# Substitutions in a minibinder against a Trichoderma Myb-like protein

The target is a Myb-like domain-containing protein from Trichoderma.

Target sequence: MGGKTWSRQEERFFWRTIVPQSPKAVKPSDRVHDWKVCAEIMQQEMGVNARRKYSKLMLFEHYFQNVQTGHKSPCAREFVVEHKRALGEFRKRTSGGL

Starting binder: MKTRKEKRKEFKAVLKEEVKKIEKELGVTISDKIVAFLLRIAMSNPNPSPEDAREVADDYKEYLDLKLDELEEEENQ

Folding the sequences together gives this model.
Amino acid sequence: MGGKTWSRQEERFFWRTIVPQSPKAVKPSDRVHDWKVCAEIMQQEMGVNARRKYSKLMLFEHYFQNVQTGHKSPCAREFVVEHKRALGEFRKRTSGGL
Amino acid sequence: MKTRKEKRKEFKAVLKEEVKKIEKELGVTISDKIVAFLLRIAMSNPNPSPEDAREVADDYKEYLDLKLDELEEEENQ
Repeated sequence: MGGKTWSRQEERFFWRTIVPQSPKAVKPSDRVHDWKVCAEIMQQEMGVNARRKYSKLMLFEHYFQNVQTGHKSPCAREFVVEHKRALGEFRKRTSGGL
Repeated sequence: MKTRKEKRKEFKAVLKEEVKKIEKELGVTISDKIVAFLLRIAMSNPNPSPEDAREVADDYKEYLDLKLDELEEEENQ
């Protein structure tokens, strides 16, 4: 379904390619793109078959809702878990657990 | 040793202070309902820390920045 929900293809690209280069990348040194550039890359990847116009606000909201609020998009679950695990591992390694 | 209720009070104070900074910087008013929502998110970690409250406030500020940018672009078309 196109409308309000994101497809599995969109979620895979967002969580595995966009987020790791975004302001929310696990490693700060990997945060090479702002959300505007992320939206442009997302739009280009989906191509002529894109069912929505990706904007910096839309991408940020999608990340925030799935990670911070506990609301999980139907196709995002495994990718969000993967991201949160990586984030948790990084924080343990760098914070000393305090 | 702090109880969960005492931690919630402390985090609410931290969050309210951060929200006031956002209100001043962006010239907006943030309702008590939004503060309560942000506090619930910050306390969702089994071992919450003051950094969680700041992180949630920073995310909300980023949301507002992006929203305000969107509104300004609409006015300037």

All structures and effects on binding described here are computed predictions rather than measurements.

## V19A+F37W

Is V19A+F37W expected to increase the binder's affinity for the target?

Result: Yes, an increase is expected. In binder helix 2, Phe37 only grazes target Thr69, whereas the larger Trp37 rests against both Thr69 and Phe64. Position 19 makes no lasting contact either way, so tryptophan is the likelier contributor, though it is not tested alone. This mutant becomes the parent, the best design so far, on which further substitutions are made and judged.

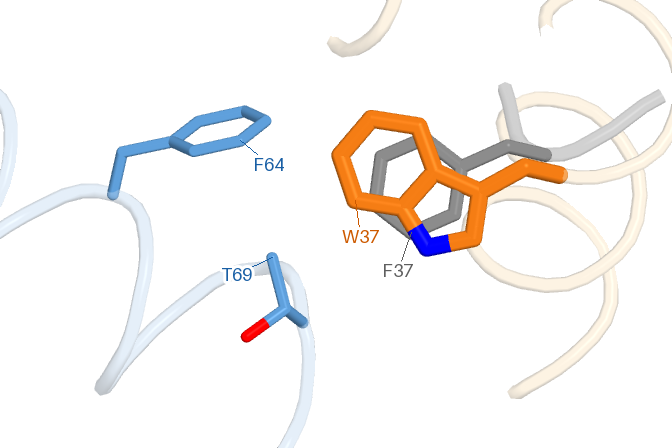
F37W beside target Phe64 and Thr69, with the old side chain gray, the new one orange and target residues blue. These views use one predicted model apiece and draw its polar contacts as dashes; the text goes by what most predictions agree on, which may be fewer bonds.

## V56Q+D59L+E62W+L66F

Does V56Q+D59L+E62W+L66F make this a better binder in the prediction?

Result: No, a far worse one, with no reliable placement on the target. In the parent's helix 3, Val56 skims target Gln68, Asp59 bonds to Lys24 and Gln68, Glu62 hydrogen-bonds to Trp35, and Leu66 lies against Lys56, Leu57 and Phe60. Lost polar bonds or added bulk could be responsible. The parent stays.

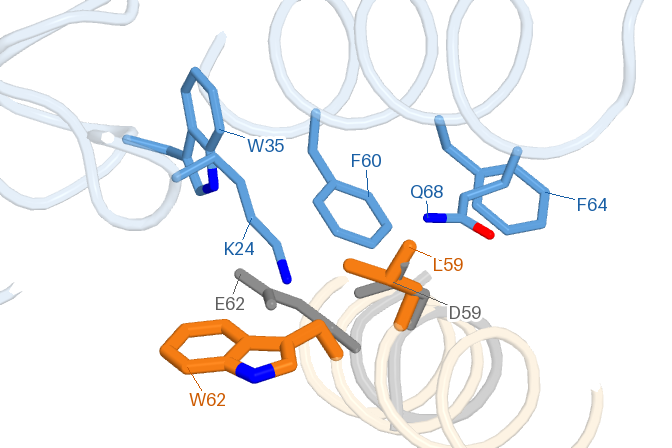
D59L and E62W with target Lys24, Trp35, Phe60, Phe64 and Gln68.

## N45K

Is N45K a predicted gain-of-affinity substitution?

Result: Yes, predicted affinity improves. Asn45, in a binder loop, has no steady partner. Lys45 lies against target Gln68 and hydrogen-bonds to it, including its backbone. Lysine's length probably brings a donor within reach. The substitution is kept.

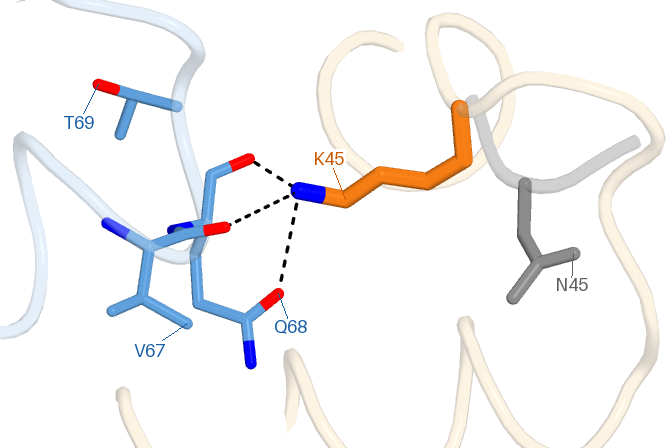
N45K near target Val67, Gln68 and Thr69.

## K20P

Is the modelled interaction likely to be reinforced by K20P?

Result: No, it is likely left much as is. Neither lysine nor proline at this site in binder helix 1 keeps contact with the target. Proline can still disrupt a helix, so the result says little about stability. The parent is unchanged.

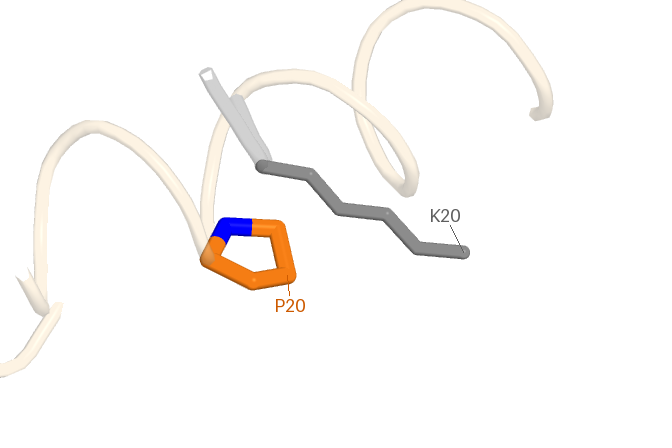
K20P, with no target residue close enough to be drawn.

## K67S

How does predicted binding shift, if at all, with K67S?

Result: It hardly shifts. Lysine and serine at this helix 3 position both just brush target Leu57, suggesting that little depends on the side chain's length. Lys67 stays.

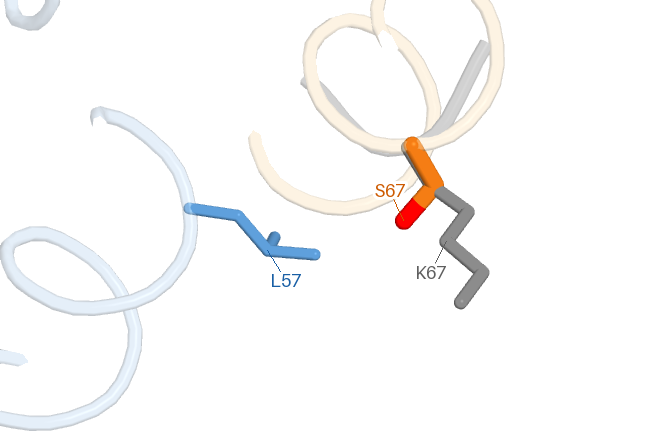
K67S beside target Leu57.

## V56T+D59Q

Is V56T+D59Q expected to increase affinity?

Result: No; a large decrease is expected. Binder Gln59 still touches target Phe64 and Gln68, but lacks aspartate's salt bridge to Lys24, hydrogen bond to Gln68 and contact with Phe60. Thr56 loses a faint contact with Gln68, and binder Lys45 lets go of that residue's backbone. The longer, neutral Gln59 is the main suspect. Both substitutions are dropped.

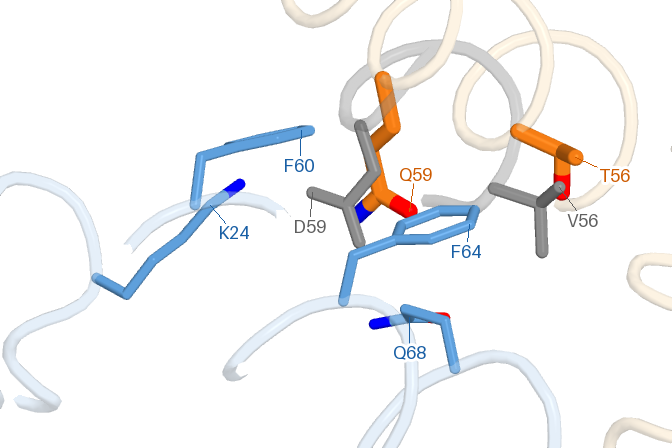
D59Q and V56T with target Lys24, Phe60, Phe64 and Gln68.

## K45R+E62P+Y63F+D69N

Does K45R+E62P+Y63F+D69N make a better predicted binder?

Result: No, a far worse one, whose position on the target is uncertain. The parent uses Lys45 to hold target Gln68, Glu62 to bond with Lys24 and Trp35, Tyr63 to cover Leu57, Phe60 and Glu61, and Asp69 to pair with Lys56. Proline may also distort helix 3, but no single cause can be assigned. The parent stands.

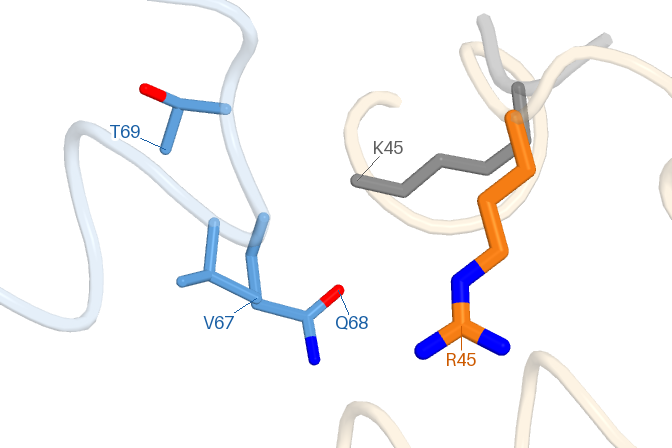
K45R near target Val67, Gln68 and Thr69, with the mutant laid onto the parent's pose.

## L66V+E70W

Is L66V+E70W predicted to bring a gain of affinity?

Result: No, it reduces predicted affinity. In helix 3, Val66 keeps target Lys56 and Leu57 but falls short of Trp35 and Phe60, which leucine reaches. Binder Asp59 also loses Phe60. Trp70 leans on Lys56 and Leu57, where glutamate makes little contact, and binder Tyr63 and Lys67 gain contacts. These apparently fail to make up for uncovering Phe60, and the mutant is set aside.

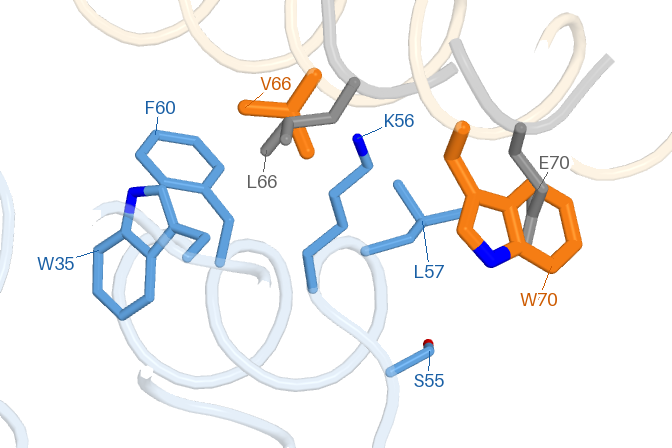
L66V and E70W with target Trp35, Ser55, Lys56, Leu57 and Phe60.

## E62T

Is the modelled interaction likely to be reinforced by E62T?

Result: Yes, likely reinforced. Binder Thr62 retains contact with target Phe60 while giving up glutamate's salt bridge to Lys24 and hydrogen bond to Trp35. The contacts do not explain the gain, though a small, neutral residue may sit more comfortably beside the ring. This mutant becomes the parent.

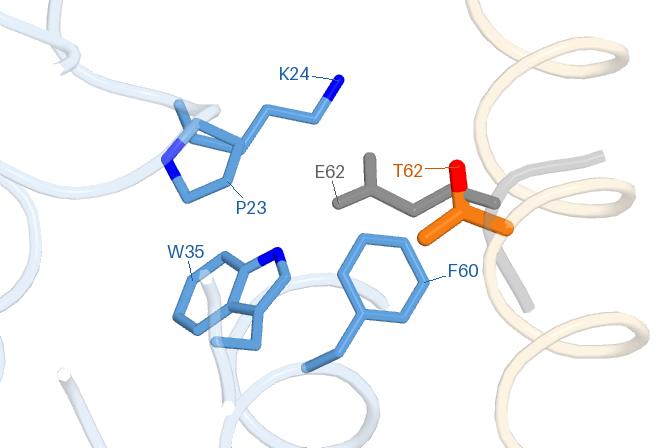
E62T with target Pro23, Lys24, Trp35 and Phe60.

## K45L+E55L+D59N+L66V

Which way does predicted binding move with K45L+E55L+D59N+L66V?

Result: It shifts sharply downward, and no dependable complex emerges. The mutant removes the binder charges that engage target Val67 and Gln68 (Lys45), Arg91 (Glu55) and Lys24 (Asp59), and shortens Leu66 beside Phe60. Any of these could contribute, and none is kept.

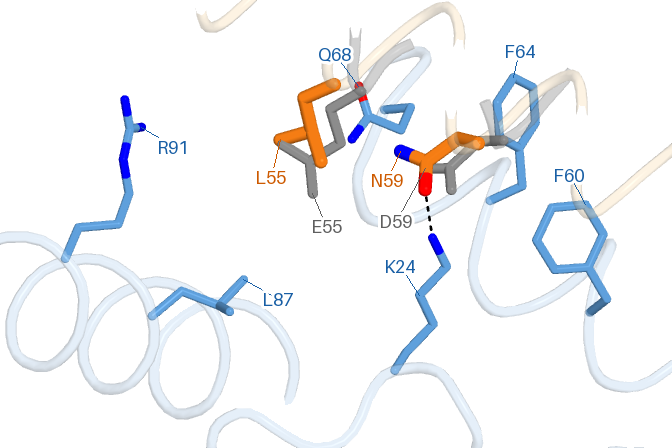
D59N and E55L with target Lys24, Phe60, Phe64, Gln68, Leu87 and Arg91.

## Y63L+D65R+D69E+E70D

Is Y63L+D65R+D69E+E70D expected to increase affinity?

Result: Yes, an increase is expected. In helix 3, Tyr63 touches target Leu57 and Phe60, while Leu63 nestles against Phe60, Glu61 and Phe64. The longer Glu69 preserves the salt bridge to target Lys56 and also lies along that residue. Asp70 maintains contact with Leu57, and position 65 still has no steady partner. Better packing is a plausible cause, but credit belongs to the set, which is carried forward.

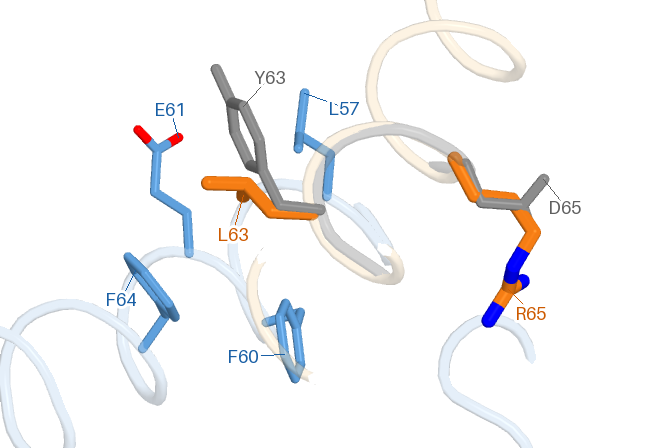
Y63L and D65R with target Leu57, Phe60, Glu61 and Phe64.

## K45R+V56P

Does K45R+V56P make a better binder in the model?

Result: No, a far worse one. Binder Arg45 loses lysine's hydrogen bonds to target Val67 and Gln68 and approaches the similarly charged Arg91. Pro56 keeps valine's light contacts with Phe64 and Gln68 but may strain helix 3. Although binder Trp37 gains contact with target Thr69, the parent stays.

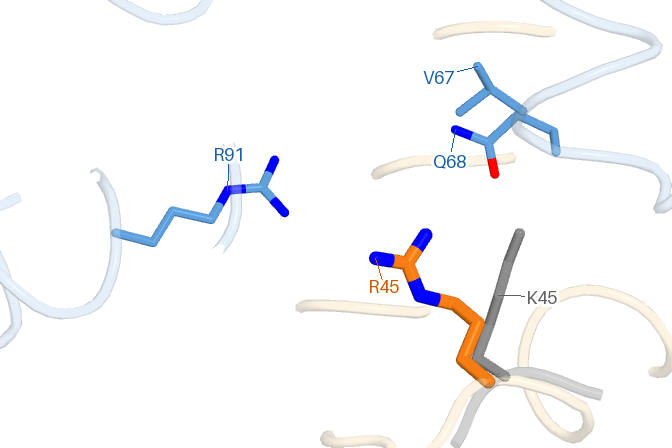
K45R with target Val67, Gln68 and Arg91.

## D59E

Is D59E a predicted gain-of-affinity substitution?

Result: No, it greatly reduces predicted affinity. Binder Glu59 keeps the salt bridge to target Lys24 but loses the Gln68 hydrogen bond and the Phe60 contact. Binder Lys45 also releases target Val67, and binder Glu73 parts from target Lys56. Charge alone is evidently insufficient: one extra methylene seems to unsettle the wider interface. Asp59 stays.

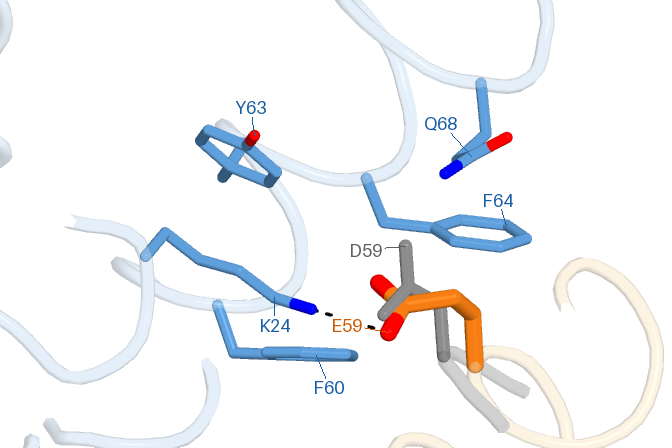
D59E with target Lys24, Phe60, Tyr63, Phe64 and Gln68.

## K67I

Is the modelled interaction likely to be reinforced by K67I?

Result: No, it is likely left about as is. Binder Lys67 now rests against target Leu57, and isoleucine does the same, presumably offering no more than lysine's hydrocarbon stem. The parent is retained.

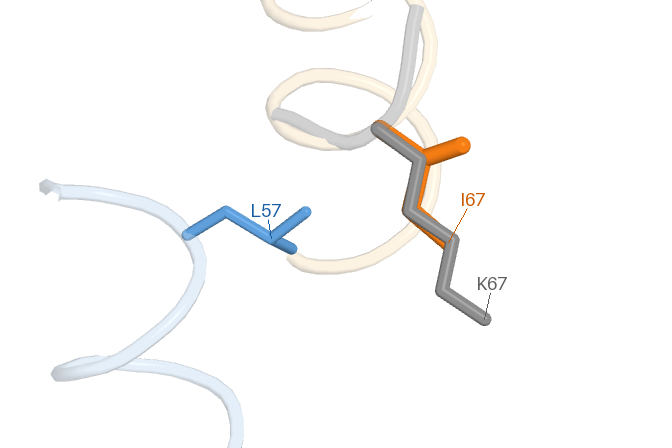
K67I beside target Leu57.

## E55I

How does predicted binding shift, if at all, with E55I?

Result: It barely shifts. Binder Glu55, in helix 3, forms a salt bridge with target Arg91, while Ile55 only skims Arg91 and Gln68. The bridge appears dispensable, but with nothing gained, Glu55 stays.

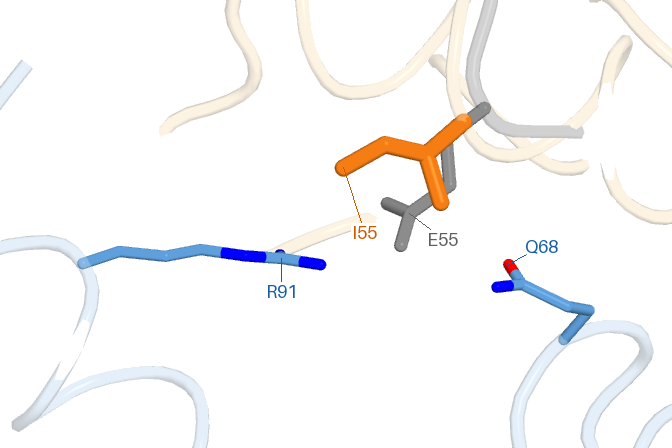
E55I with target Gln68 and Arg91.

## E55P+D59T

Is E55P+D59T expected to increase affinity?

Result: No; a large decrease is expected, with no trustworthy binding pose. The binder's charges facing target Arg91 and Lys24 both disappear. Since E55I is tolerated, losing Asp59 or putting proline into helix 3 is the likelier cause. The mutant is discarded.

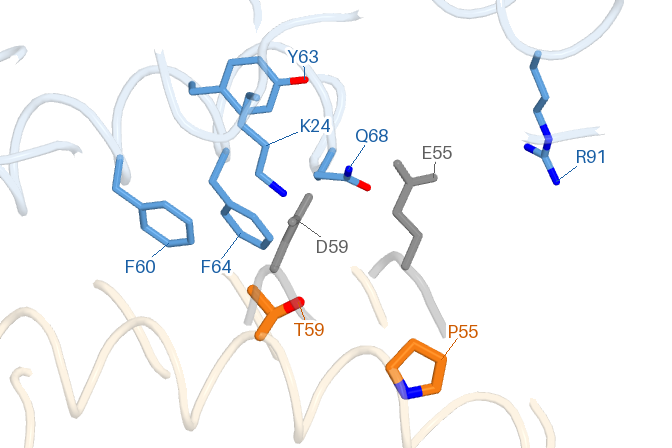
D59T and E55P with target Lys24, Phe60, Tyr63, Phe64, Gln68 and Arg91.

## Y60L+E73D

Does Y60L+E73D make a better predicted binder?

Result: No, a far worse one. Binder position 60 only grazes target Phe64, before and after. Further along helix 3, Asp73 appears too short to keep glutamate's salt bridge to target Lys56. That may matter, but an effect of Y60L on the binder's own structure cannot be excluded. The parent stays.

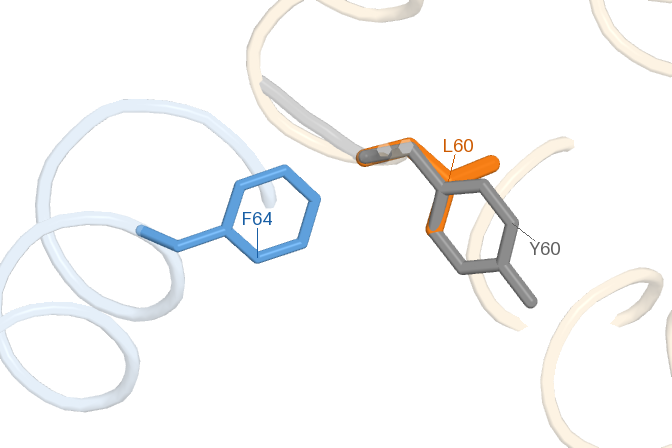
Y60L beside target Phe64.

## K67E+E73R

Is K67E+E73R predicted to bring a gain of affinity?

Result: No, it reduces predicted affinity. Binder Glu67 still touches target Leu57 but brings a negative charge near target Glu61. Binder Arg73 replaces the salt bridge to target Lys56 with a meeting of positive charges. Repulsion at either site could explain the decline, and neither substitution is kept.

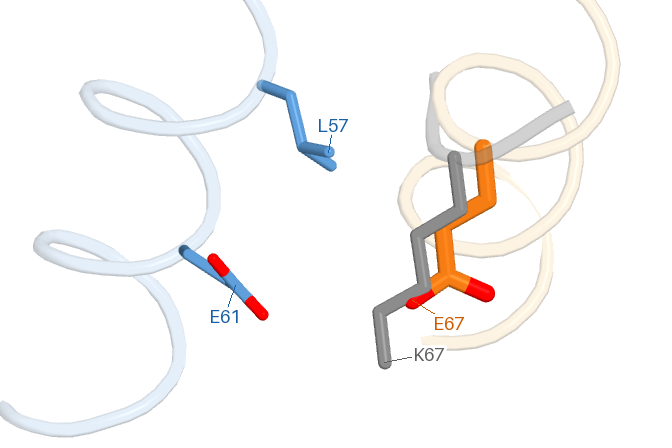
K67E with target Leu57 and Glu61.

## K45M+Y60R+E69R+E73R

Is the modelled interaction likely to be reinforced by K45M+Y60R+E69R+E73R?

Result: No, likely undermined severely, with no convincing arrangement of the complex. Methionine cannot supply Lys45's hydrogen bonds to target Val67 and Gln68. Arginines replace both the binder's acidic partners for target Lys56 and the tyrosine bordering Phe64. These effects cannot be separated, and the parent stands.

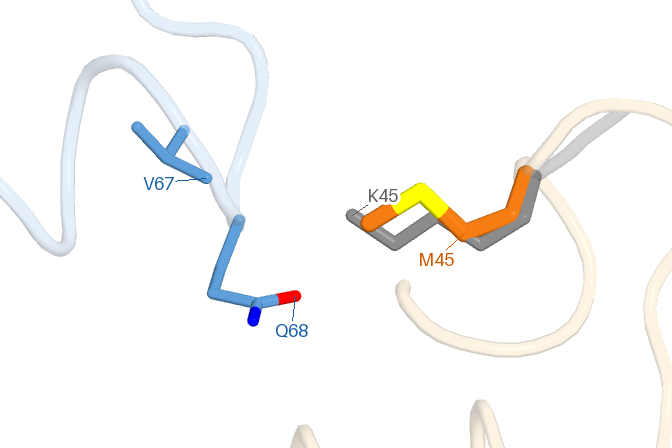
K45M near target Val67 and Gln68, with the mutant laid onto the parent's pose.

## The final design and what the target wants

The best design carries V19A+F37W+N45K+E62T+Y63L+D65R+D69E+E70D. It is predicted to bind far better than the starting binder, with a confidently modelled interface.

Final binder: MKTRKEKRKEFKAVLKEEAKKIEKELGVTISDKIVAWLLRIAMSKPNPSPEDAREVADDYKTLLRLKLEDLEEEENQ

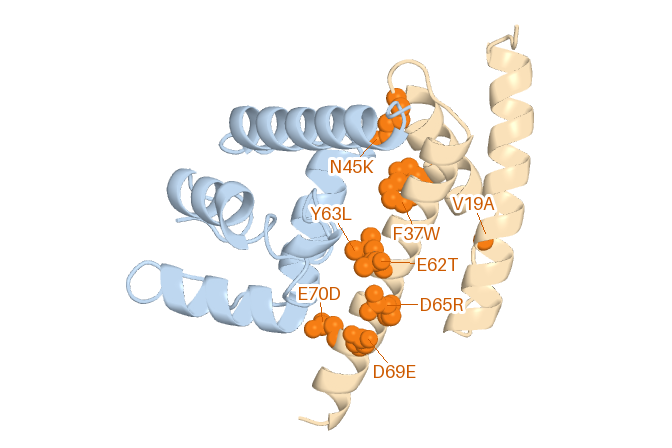
The whole final complex, with the target pale blue, the binder pale orange and side chains that differ from the start as orange spheres.

The predictions favor a binder that covers target Leu57, Phe60 and Phe64 with well-fitted, largely nonpolar side chains. Binder Thr62, Leu63 and Leu66 surround Phe60, while Trp37 meets Phe64 and Ile41 lies against neighboring Gln68 and Thr69. Of these, only Thr62 is tested alone.

They also favor precisely sized polar anchors. Binder Asp59 links target Lys24 and Gln68, and every mutant replacing it fares far worse, even with glutamate alone. Lys45 supplies hydrogen bonds to target Val67 and Gln68, and Glu69 and Glu73 complement target Lys56. Positions 55 and 67 are more forgiving, each accepting isoleucine.

The predictions argue against replacing Asp59. Less certainly, because the evidence comes from combined substitutions, they discourage replacing Lys45, shortening Leu66 or Glu73, putting proline in helix 3, and placing like charges near target Lys56, Glu61 or Arg91.